A binder for this site must cover a largely helical surface on which leucines and alanines lie among polar and charged side chains, shielding the greasy parts from water without leaving buried polar groups unpaired. The target is a DUF1858 domain-containing protein from Porphyromonas, possibly a single domain of it, and the binder is a nanobody.

Target sequence: MTDTTPLLITPETKVGTMLDRYPELIDTLVSLSDRYRNLTNPILRKSVAPRTPLKLAAQMGGVDLALLVNTLRQAVGQPLLDLPK

Starting nanobody: EVQLVESGGGLVKPGGSLRLSCAASGFTVDRAVLAWFRQAPGKEREFVSAIFTDGKTYYADSVKGRFTISRDNAKNSLYLQMNSLRAEDTAVYYCAALPVGRGYQRRPRTFVWGQGTLVTVSS

The two are predicted to dock like this:
């Protein structure tokens, strides 16, 4: 199945949607904050991540939003966003 | 293998300046997200500054206007110029890199960290 719609990573992107498309980004998240290790649990991944936008994930992990979003974007080759802190 | 070696830490009086250097090997610095973090004793690791592959820079509010991140592609190095230093800047400073867009058998999807360099700001 070819996905022709690019998934843009923004503050509004749901963590679950992002990790479904780019599963390797879990390692990137954990490297930014140990608090994200909870997402390696498949039950929490399926229950919490689909409802959590990156802007909320940044607060939950104690990570700057711009750092979080732009690191993830750079890891998958997306242009950086000009984000407020 | 990706390696980062920090240098330039030391003892400095408040209001002084230091320049930290980070020599990178195993990747080219223009193809990585590069960052400085710091950790004071008893505190969580804190973001300081980042420079992305397109050269855009980002700073924590606590250092904005005082610290400048830069990279030198020819020397494959990352720098942090620290001016107007304060006691609260005392910490071990870590260079970190997330190489991107380069294929090797294991994707570098995590930051690689240097060993750290101690900066002490004390009168």
């Amino acid at each position: 199945m070819t996905d022709t719609t690019p998934l843009l990573i923004t503050p509004e992107t749901k963590v679950g949607t992002m990790l479904d498309r780019y599963p390797e980004l879990i390692d990137t998240l954990v490297s930014l904050s140990d608090r994200y290790r909870n997402l390696t649990n498949p039950i929490l991944r399926k229950s919490v991540a689909p409802r959590t936008p990156l802007k909320l994930a940044a607060q939950m992990g104690g990570v700057d939003l711009a750092l979080l979003v732009n690191t993830l974007r750079q890891a998958v080759g997306q242009p950086l966003l000009d984000l407020p802190k | 293998e990706v390696q980062l070696v920090e240098s330039g830490g030391g003892l400095v009086k408040p209001g002084g300046s230091l320049r930290l250097s980070c020599a990178a090997s195993g990747f080219t610095v223009d193809r990585a997200v590069l960052a400085w973090f710091r950790q004071a004793p008893g505190k969580e690791r804190e973001f300081v500054s980042a420079i992305f592959t397109d050269g855009k820079t980002y700073y924590a509010d606590s250092v904005k206007g005082r610290f400048t991140i830069s990279r030198d592609n020819a020397k494959n190095s990352l720098y942090l110029q620290m001016n107007s230093l304060r006691a609260e800047d005392t910490a071990v400073y870590y260079c970190a890199a997330l190489p991107v867009g380069r294929g090797y058998q294991r994707r570098p999807r995590t930051f690689v960290w240097g060993q750290g360099t101690l900066v002490t700001v004390s009168s």

All structures, and all verdicts on whether binding improves, weakens or holds, are computed rather than measured. Each variant is compared with the parent sequence, the best design so far. Residues belong to the binder unless marked as the target's, and numbering is sequential along each chain, following no antibody scheme.

Problem: In the binding loops CDR2 and CDR3, Ala50 grazes target Leu67 and Val100 rests against target Gln74. What follows from changing alanine 50 to lysine and valine 100 to threonine?

Solution: The pair is predicted to be severely damaging, and the parent sequence stays. No reliable pose emerges. A long, charged lysine may fit poorly beside the target's leucine, but neither edit is tested alone.

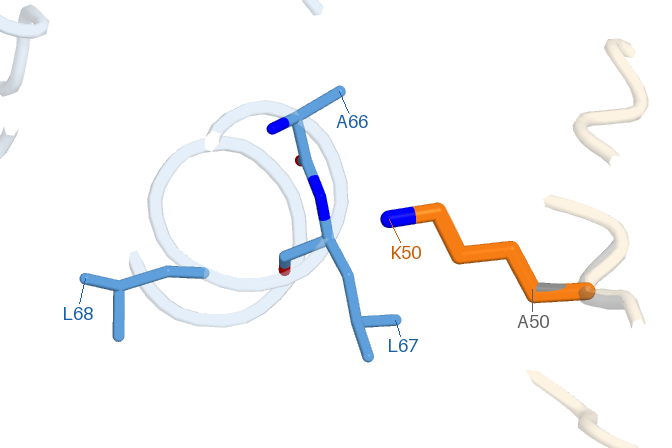
Alanine 50 to lysine, overlaid on the parent pose near target Ala66, Leu67 and Leu68, with the old side chain gray, the new one orange and target residues blue. In every panel, a dashed line is a polar contact in that particular model; the description keeps to bonds found in a majority of the models.

Problem: Val33 in CDR1 lies against target Gln74, while Arg31 and Gln105 make no lasting contact. What happens on changing arginine 31 to asparagine, valine 33 to glutamine and glutamine 105 to serine?

Solution: This variant is predicted to be highly advantageous and becomes the parent sequence. Gln33 hydrogen-bonds to target Thr71, Ser105 brushes target Arg21 and Tyr22, and Asn31 stays free. The backbones of Leu98 and Gly101 gain hydrogen bonds to target Gln74, and Tyr104 meets target Pro6, so the edits together may seat CDR3 better.

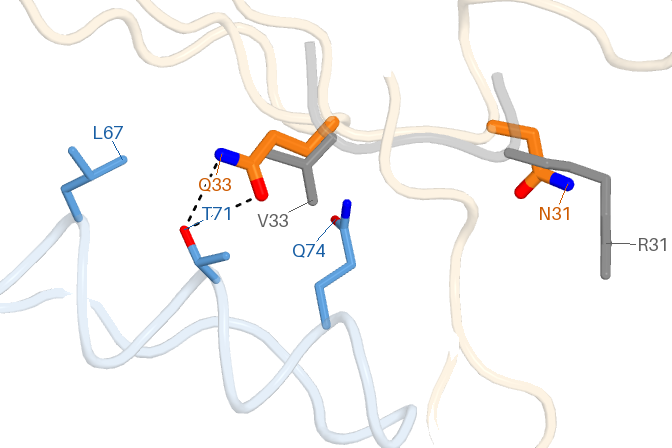
Valine 33 to glutamine and arginine 31 to asparagine, with target Leu67, Thr71 and Gln74.

Problem: Gly103 skims target Val76 and Gly77, Tyr104 covers target Thr5, Pro6 and Gln78, and Arg109 shares a backbone hydrogen bond with target Ala75. How do glycine 103 to serine, tyrosine 104 to lysine and arginine 109 to phenylalanine fare?

Solution: They are predicted to be damaging and are dropped. Phe109 engages target Glu24, Thr28 and Ala75, but Ser103 and Lys104 find no steady partner. Phe37, Glu44 and Leu98 also lose packing, which may outweigh the gains.

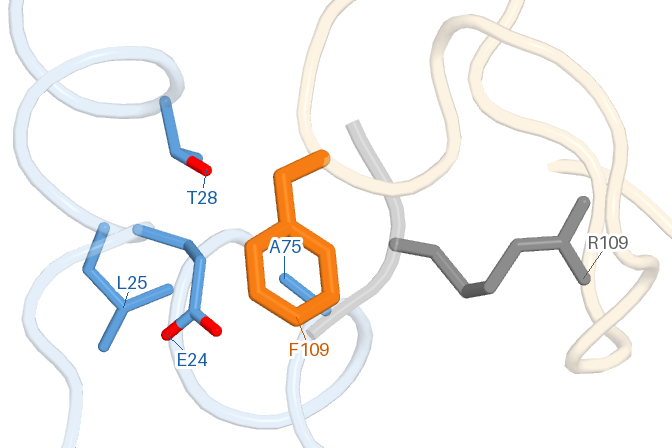
Arginine 109 to phenylalanine, with target Glu24, Thr28 and Ala75.

Problem: Phe52 in CDR2 spans target Leu67, Asn70, Thr71 and Leu80. Leu98 contacts target Thr71 and Ala75, and its backbone bonds to target Gln74. What comes of phenylalanine 52 to serine with leucine 98 to isoleucine?

Solution: The combination is predicted to be very damaging, so the parent sequence stands. The complex cannot be placed with confidence. Serine probably leaves the ring's hydrophobic patch uncovered, though isoleucine's branching near the backbone could also matter.

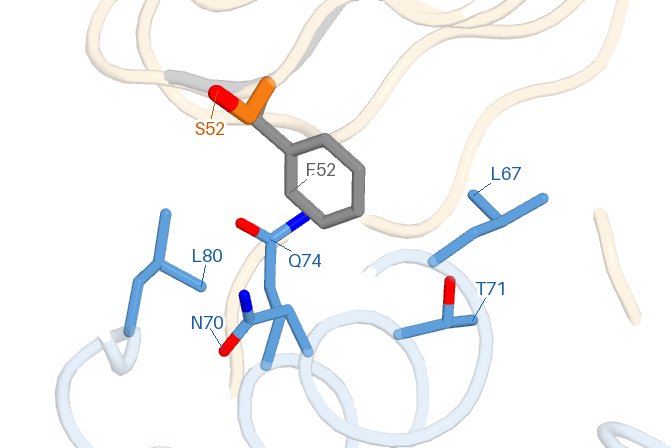
Phenylalanine 52 to serine, overlaid on the parent pose near target Leu67, Asn70, Thr71 and Leu80.

Problem: Target Gln74 touches Val100 and shares a backbone hydrogen bond with Gly101. What is the effect of valine 100 to lysine and glycine 101 to aspartate?

Solution: Predicted to be severely damaging, the variant is discarded. Without a trustworthy pose, one can only infer that the new charges are costly to bury or that the loop needs glycine's flexibility.

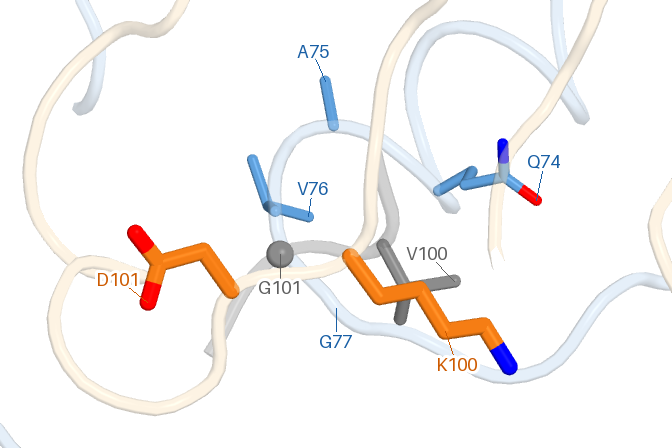
Glycine 101 to aspartate and valine 100 to lysine, overlaid on the parent pose near target Gln74 through Gly77.

Problem: Gly101 and Arg109 bond, backbone to backbone, with target Gln74 and Ala75 respectively. What do glycine 101 to asparagine and arginine 109 to histidine do?

Solution: These edits are predicted to be strongly damaging and are not kept. Both hydrogen bonds give way to glancing contacts, and Pro108 loses its packing against target Ala75. Side chains can evidently affect backbone bonds, probably by reshaping the loop.

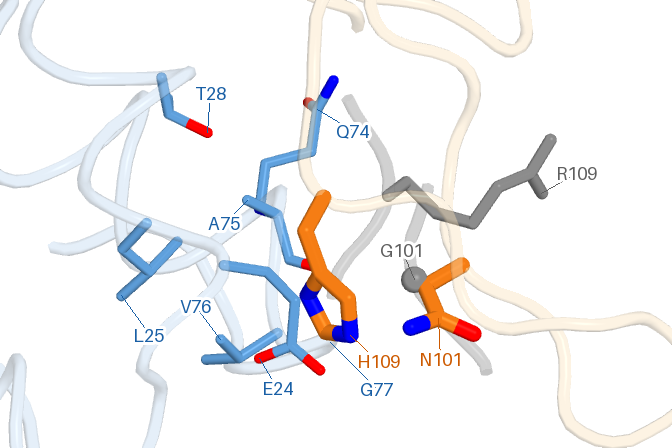
Glycine 101 to asparagine and arginine 109 to histidine, with target Thr28, Gln74 and Ala75.

Problem: Phe52 covers the patch around target Leu67 and Leu80, and Arg109 holds the backbone of target Ala75. How does phenylalanine 52 to alanine fare with arginine 109 to histidine?

Solution: The parent sequence remains, as the pair is predicted to be very damaging. No dependable pose is found. Alanine's methyl group seems too small to replace the ring, although the histidine may share the blame.

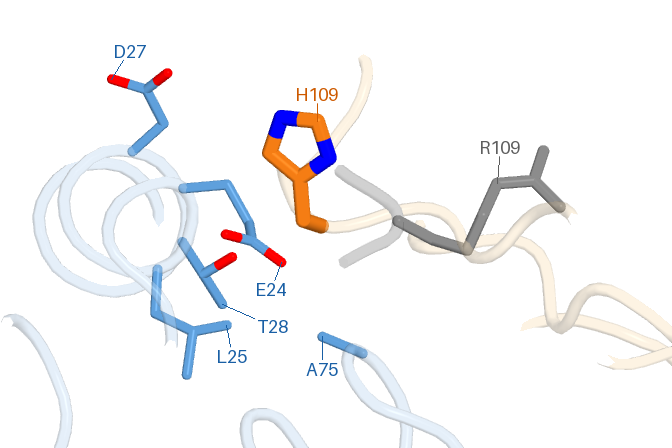
Arginine 109 to histidine, with target Glu24, Thr28 and Ala75.

Problem: Gln33, Phe52 and Phe111 all meet target Thr71, and Phe111 also reaches target Ser31 and Leu32. What results from glutamine 33 to tyrosine, phenylalanine 52 to serine and phenylalanine 111 to valine?

Solution: The set is predicted to be severely damaging and is abandoned. Its binding geometry is uncertain. Losing both phenylalanines plausibly removes more packing than a tyrosine elsewhere can restore.

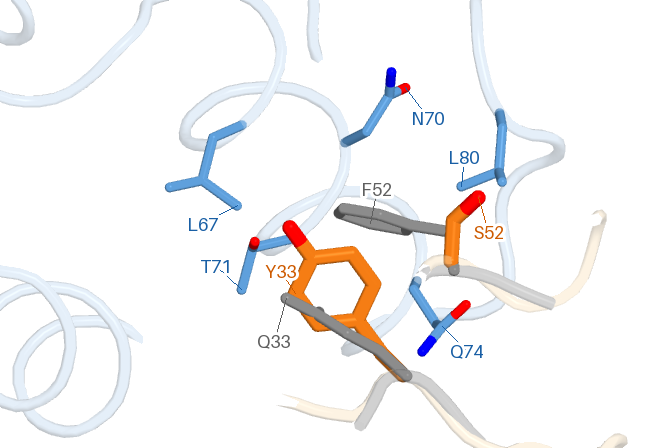
Glutamine 33 to tyrosine and phenylalanine 52 to serine, overlaid on the parent pose near target Leu67, Thr71 and Gln74.

Problem: Gln33 hydrogen-bonds to target Thr71, and Tyr104 lies across target Thr5, Pro6 and Gln78. What follows from glutamine 33 to leucine and tyrosine 104 to glycine?

Solution: Together they are predicted to be advantageous, and both enter the parent sequence. Leu33 packs against target Thr71 and Gln74, Gly104 just brushes target Val76, and Leu98 replaces Val100 against target Gln74. Neither the glutamine's hydrogen bond nor the tyrosine's ring appears essential, and glycine may let the loop settle.

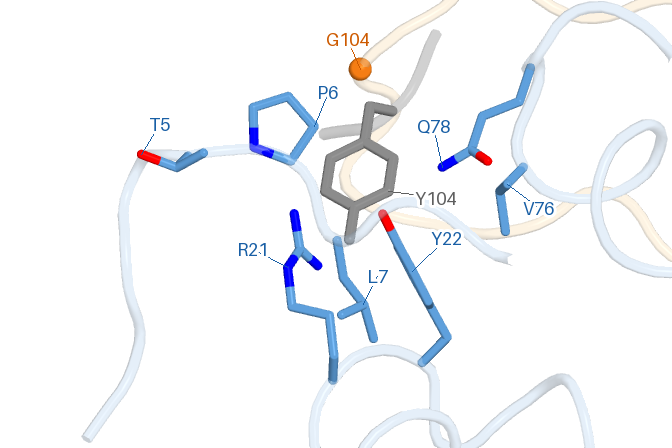
Tyrosine 104 to glycine, with target Thr5, Pro6, Val76 and Gln78.

Problem: Lys56 forms a salt bridge with target Asp82, Leu98 sits against target Gln74 and Ala75, and Arg102 grazes target Val76 and Gly77. What about lysine 56 to methionine, leucine 98 to phenylalanine and arginine 102 to tyrosine?

Solution: This variant is predicted to be strongly damaging and goes no further. It has no convincing pose. Methionine cannot form the salt bridge, and phenylalanine may crowd the leucine's niche.

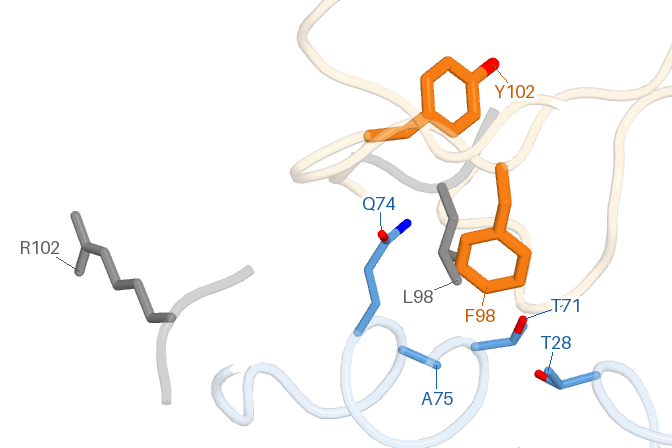
Leucine 98 to phenylalanine and arginine 102 to tyrosine, with target Thr71, Gln74 and Ala75.

Problem: Leu33 contacts target Thr71 and Gln74, Arg102 skims target Val76 and Gly77, and Phe111 rests on target Ser31 and Thr71. How do leucine 33 to histidine, arginine 102 to serine and phenylalanine 111 to tyrosine perform?

Solution: They are predicted to be very damaging, and none is retained. His33 touches the target only lightly, Ser102 has no steady contact, and Tyr111 keeps the old ring's partners. Looser packing at position 33 or burial of the tyrosine hydroxyl could be responsible.

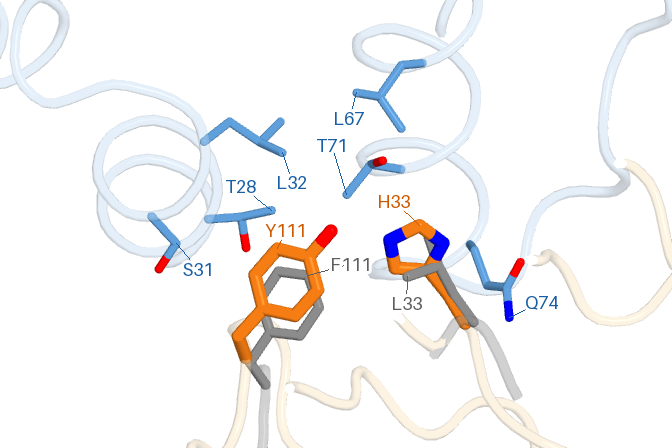
Phenylalanine 111 to tyrosine and leucine 33 to histidine, with target Ser31, Thr71 and Gln74.

Problem: Arg102 and Gly103 lightly touch target Val76 and Gly77, while Arg109 bonds to the backbone of target Ala75. What happens with arginine 102 to lysine, glycine 103 to tyrosine and arginine 109 to leucine?

Solution: The edits are predicted to be tolerated, with no clear gain, so the parent sequence is unchanged. Lys102 stays peripheral, and Tyr103 packs against target Pro6, Gly77 and Gln78. Leu109 preserves the backbone bond, suggesting that arginine's charge is dispensable here.

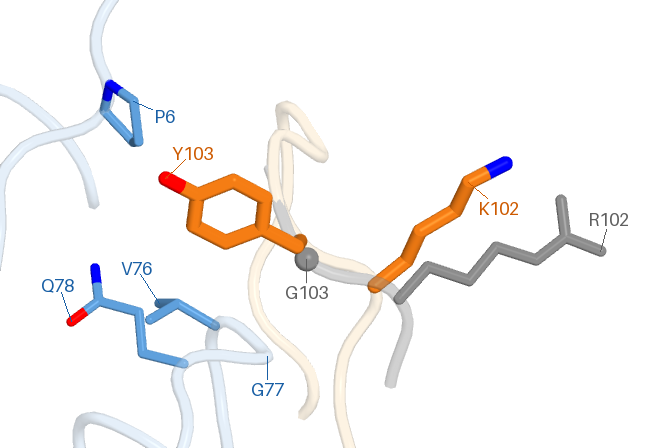
Glycine 103 to tyrosine and arginine 102 to lysine, with target Pro6, Gly77 and Gln78.

Problem: Leu98 nestles against target Gln74 and Ala75, Pro99 grazes target Gln74, and Gly103 skims target Val76 and Gly77. What do leucine 98 to tyrosine, proline 99 to threonine and glycine 103 to leucine bring?

Solution: The result is predicted to be severely damaging and is set aside. Tyr98 adds a hydrogen bond to target Thr28 and Leu103 meets target Tyr22, but Thr99 has no steady partner. The pose shifts, separating Tyr58 from target Asp64. Added bulk or the loss of proline's rigidity may displace the binder.

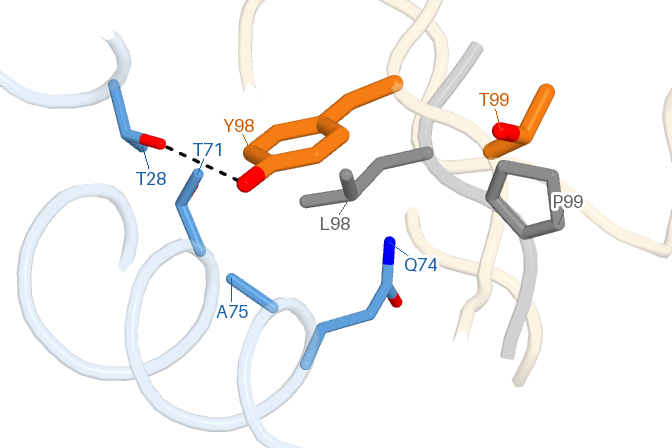
Leucine 98 to tyrosine and proline 99 to threonine, with target Thr28, Thr71, Gln74 and Ala75.

Problem: Phe52 touches target Leu67, Asn70, Thr71 and Leu80, and Phe111 touches target Ser31 and Thr71. What is the effect of phenylalanine 52 to valine and phenylalanine 111 to leucine?

Solution: Predicted to be strongly damaging, the pair is dropped. Val52 retains only target Leu80, and Leu111 only target Ser31. Hydrophobicity alone seems insufficient, since neither smaller side chain reaches target Thr71.

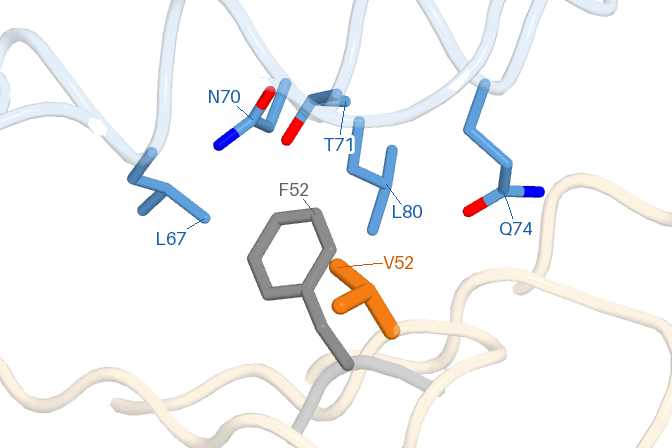
Phenylalanine 52 to valine, with target Leu67, Asn70, Thr71 and Leu80.

Problem: Leu33 lies against target Thr71 and Gln74, and Val100 now only brushes the latter. What comes of leucine 33 to valine and valine 100 to alanine?

Solution: This variant is predicted to be advantageous and takes over as the parent sequence. Val33 packs against target Gln74, which Ala100 grazes. New hydrogen bonds join the backbone of Asn31 to target Gln74 and that of Gly103 to target Val76, while Arg107 settles against target Glu24. The smaller side chains may let the loops approach more closely.

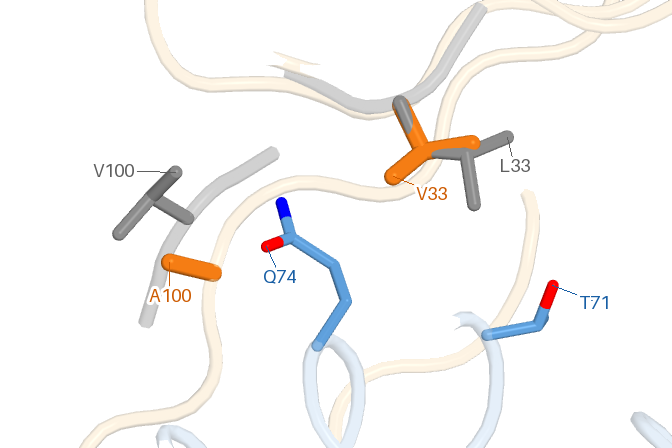
Leucine 33 to valine and valine 100 to alanine, with target Thr71 and Gln74.

Problem: Gly101 bonds to the backbone of target Gln74, and Arg107 forms a salt bridge with target Glu24. How do glycine 101 to asparagine and arginine 107 to tyrosine fare?

Solution: They are predicted to be damaging, leaving the parent sequence in place. Asn101 merely skims target Ala75 and Gly77, Tyr107 has no lasting contact, and Gly103 loses its backbone bond. Arg109 takes over the salt bridge, so the lost backbone bonds may be the greater cost.

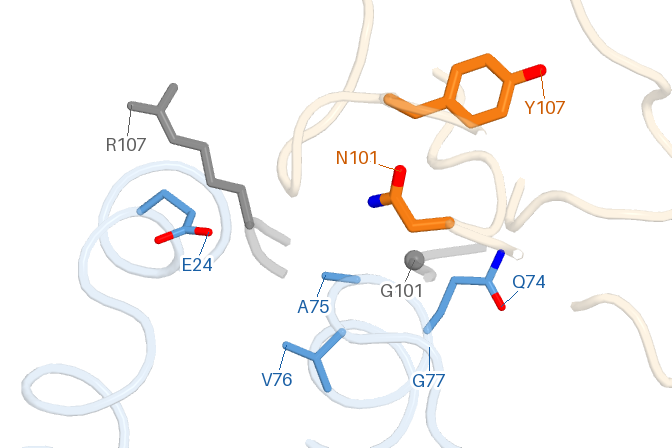
Glycine 101 to asparagine and arginine 107 to tyrosine, with target Glu24 and Gln74 through Gly77.

Problem: Tyr58 covers target Asp64, Ala66, Leu67 and Lys85, and Gly101 holds the backbone of target Gln74. What follows from tyrosine 58 to asparagine and glycine 101 to lysine?

Solution: The combination is predicted to be very damaging and is not adopted. Asn58 hardly reaches target Asp64 and Ala66, Lys101 makes no steady contact, and the binder shifts. Weakening anchors in both CDR2 and CDR3 probably lets it slide.

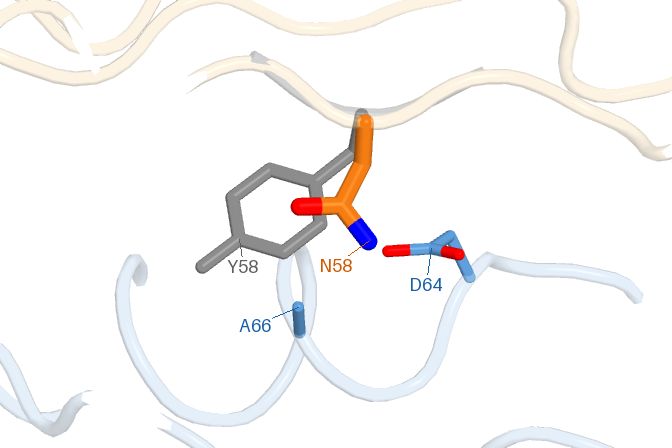
Tyrosine 58 to asparagine near target Asp64 and Ala66, with the parent binder overlaid on the new pose.

The best design overall is the variant that introduces leucine 33 to valine and valine 100 to alanine, and it is predicted to bind far better than the start. It carries arginine 31 to asparagine, valine 100 to alanine, tyrosine 104 to glycine and glutamine 105 to serine, with position 33 back at valine.

Final nanobody: EVQLVESGGGLVKPGGSLRLSCAASGFTVDNAVLAWFRQAPGKEREFVSAIFTDGKTYYADSVKGRFTISRDNAKNSLYLQMNSLRAEDTAVYYCAALPAGRGGSRRPRTFVWGQGTLVTVSS

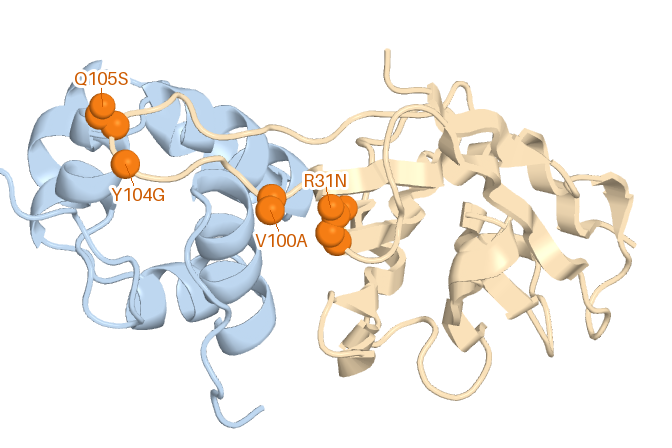
The whole final complex, with the target pale blue, the binder pale orange and side chains that differ from the start as orange spheres.

The predictions favor a binder that lays broad side chains along the target helix running through Leu67, Thr71 and Ala75: phenylalanines at 52 and 111, tyrosine at 58 and leucine at 98. Beside target Gln74, they favor the compact pairing of Val33 and Ala100. Much of the polar recognition uses the binder's backbone, with Asn31, Leu98 and Gly101 bonding to target Gln74, Arg109 to target Ala75, Gly103 to target Val76, and Gly104 to target Arg21 and Tyr22. At the edges, Lys56 and Arg107 pair with target Asp82 and Glu24.

Because the edits come in groups, preferences at single positions remain inferences. Positions 102, 103 and 109 appear to accept some substitutions. The predictions disfavor every variant that replaces Gly101 or Leu98, or that shrinks the ring at 52, 58 or 111. They favor keeping that aromatic packing intact, with small residues where the loop backbone must come close to the target.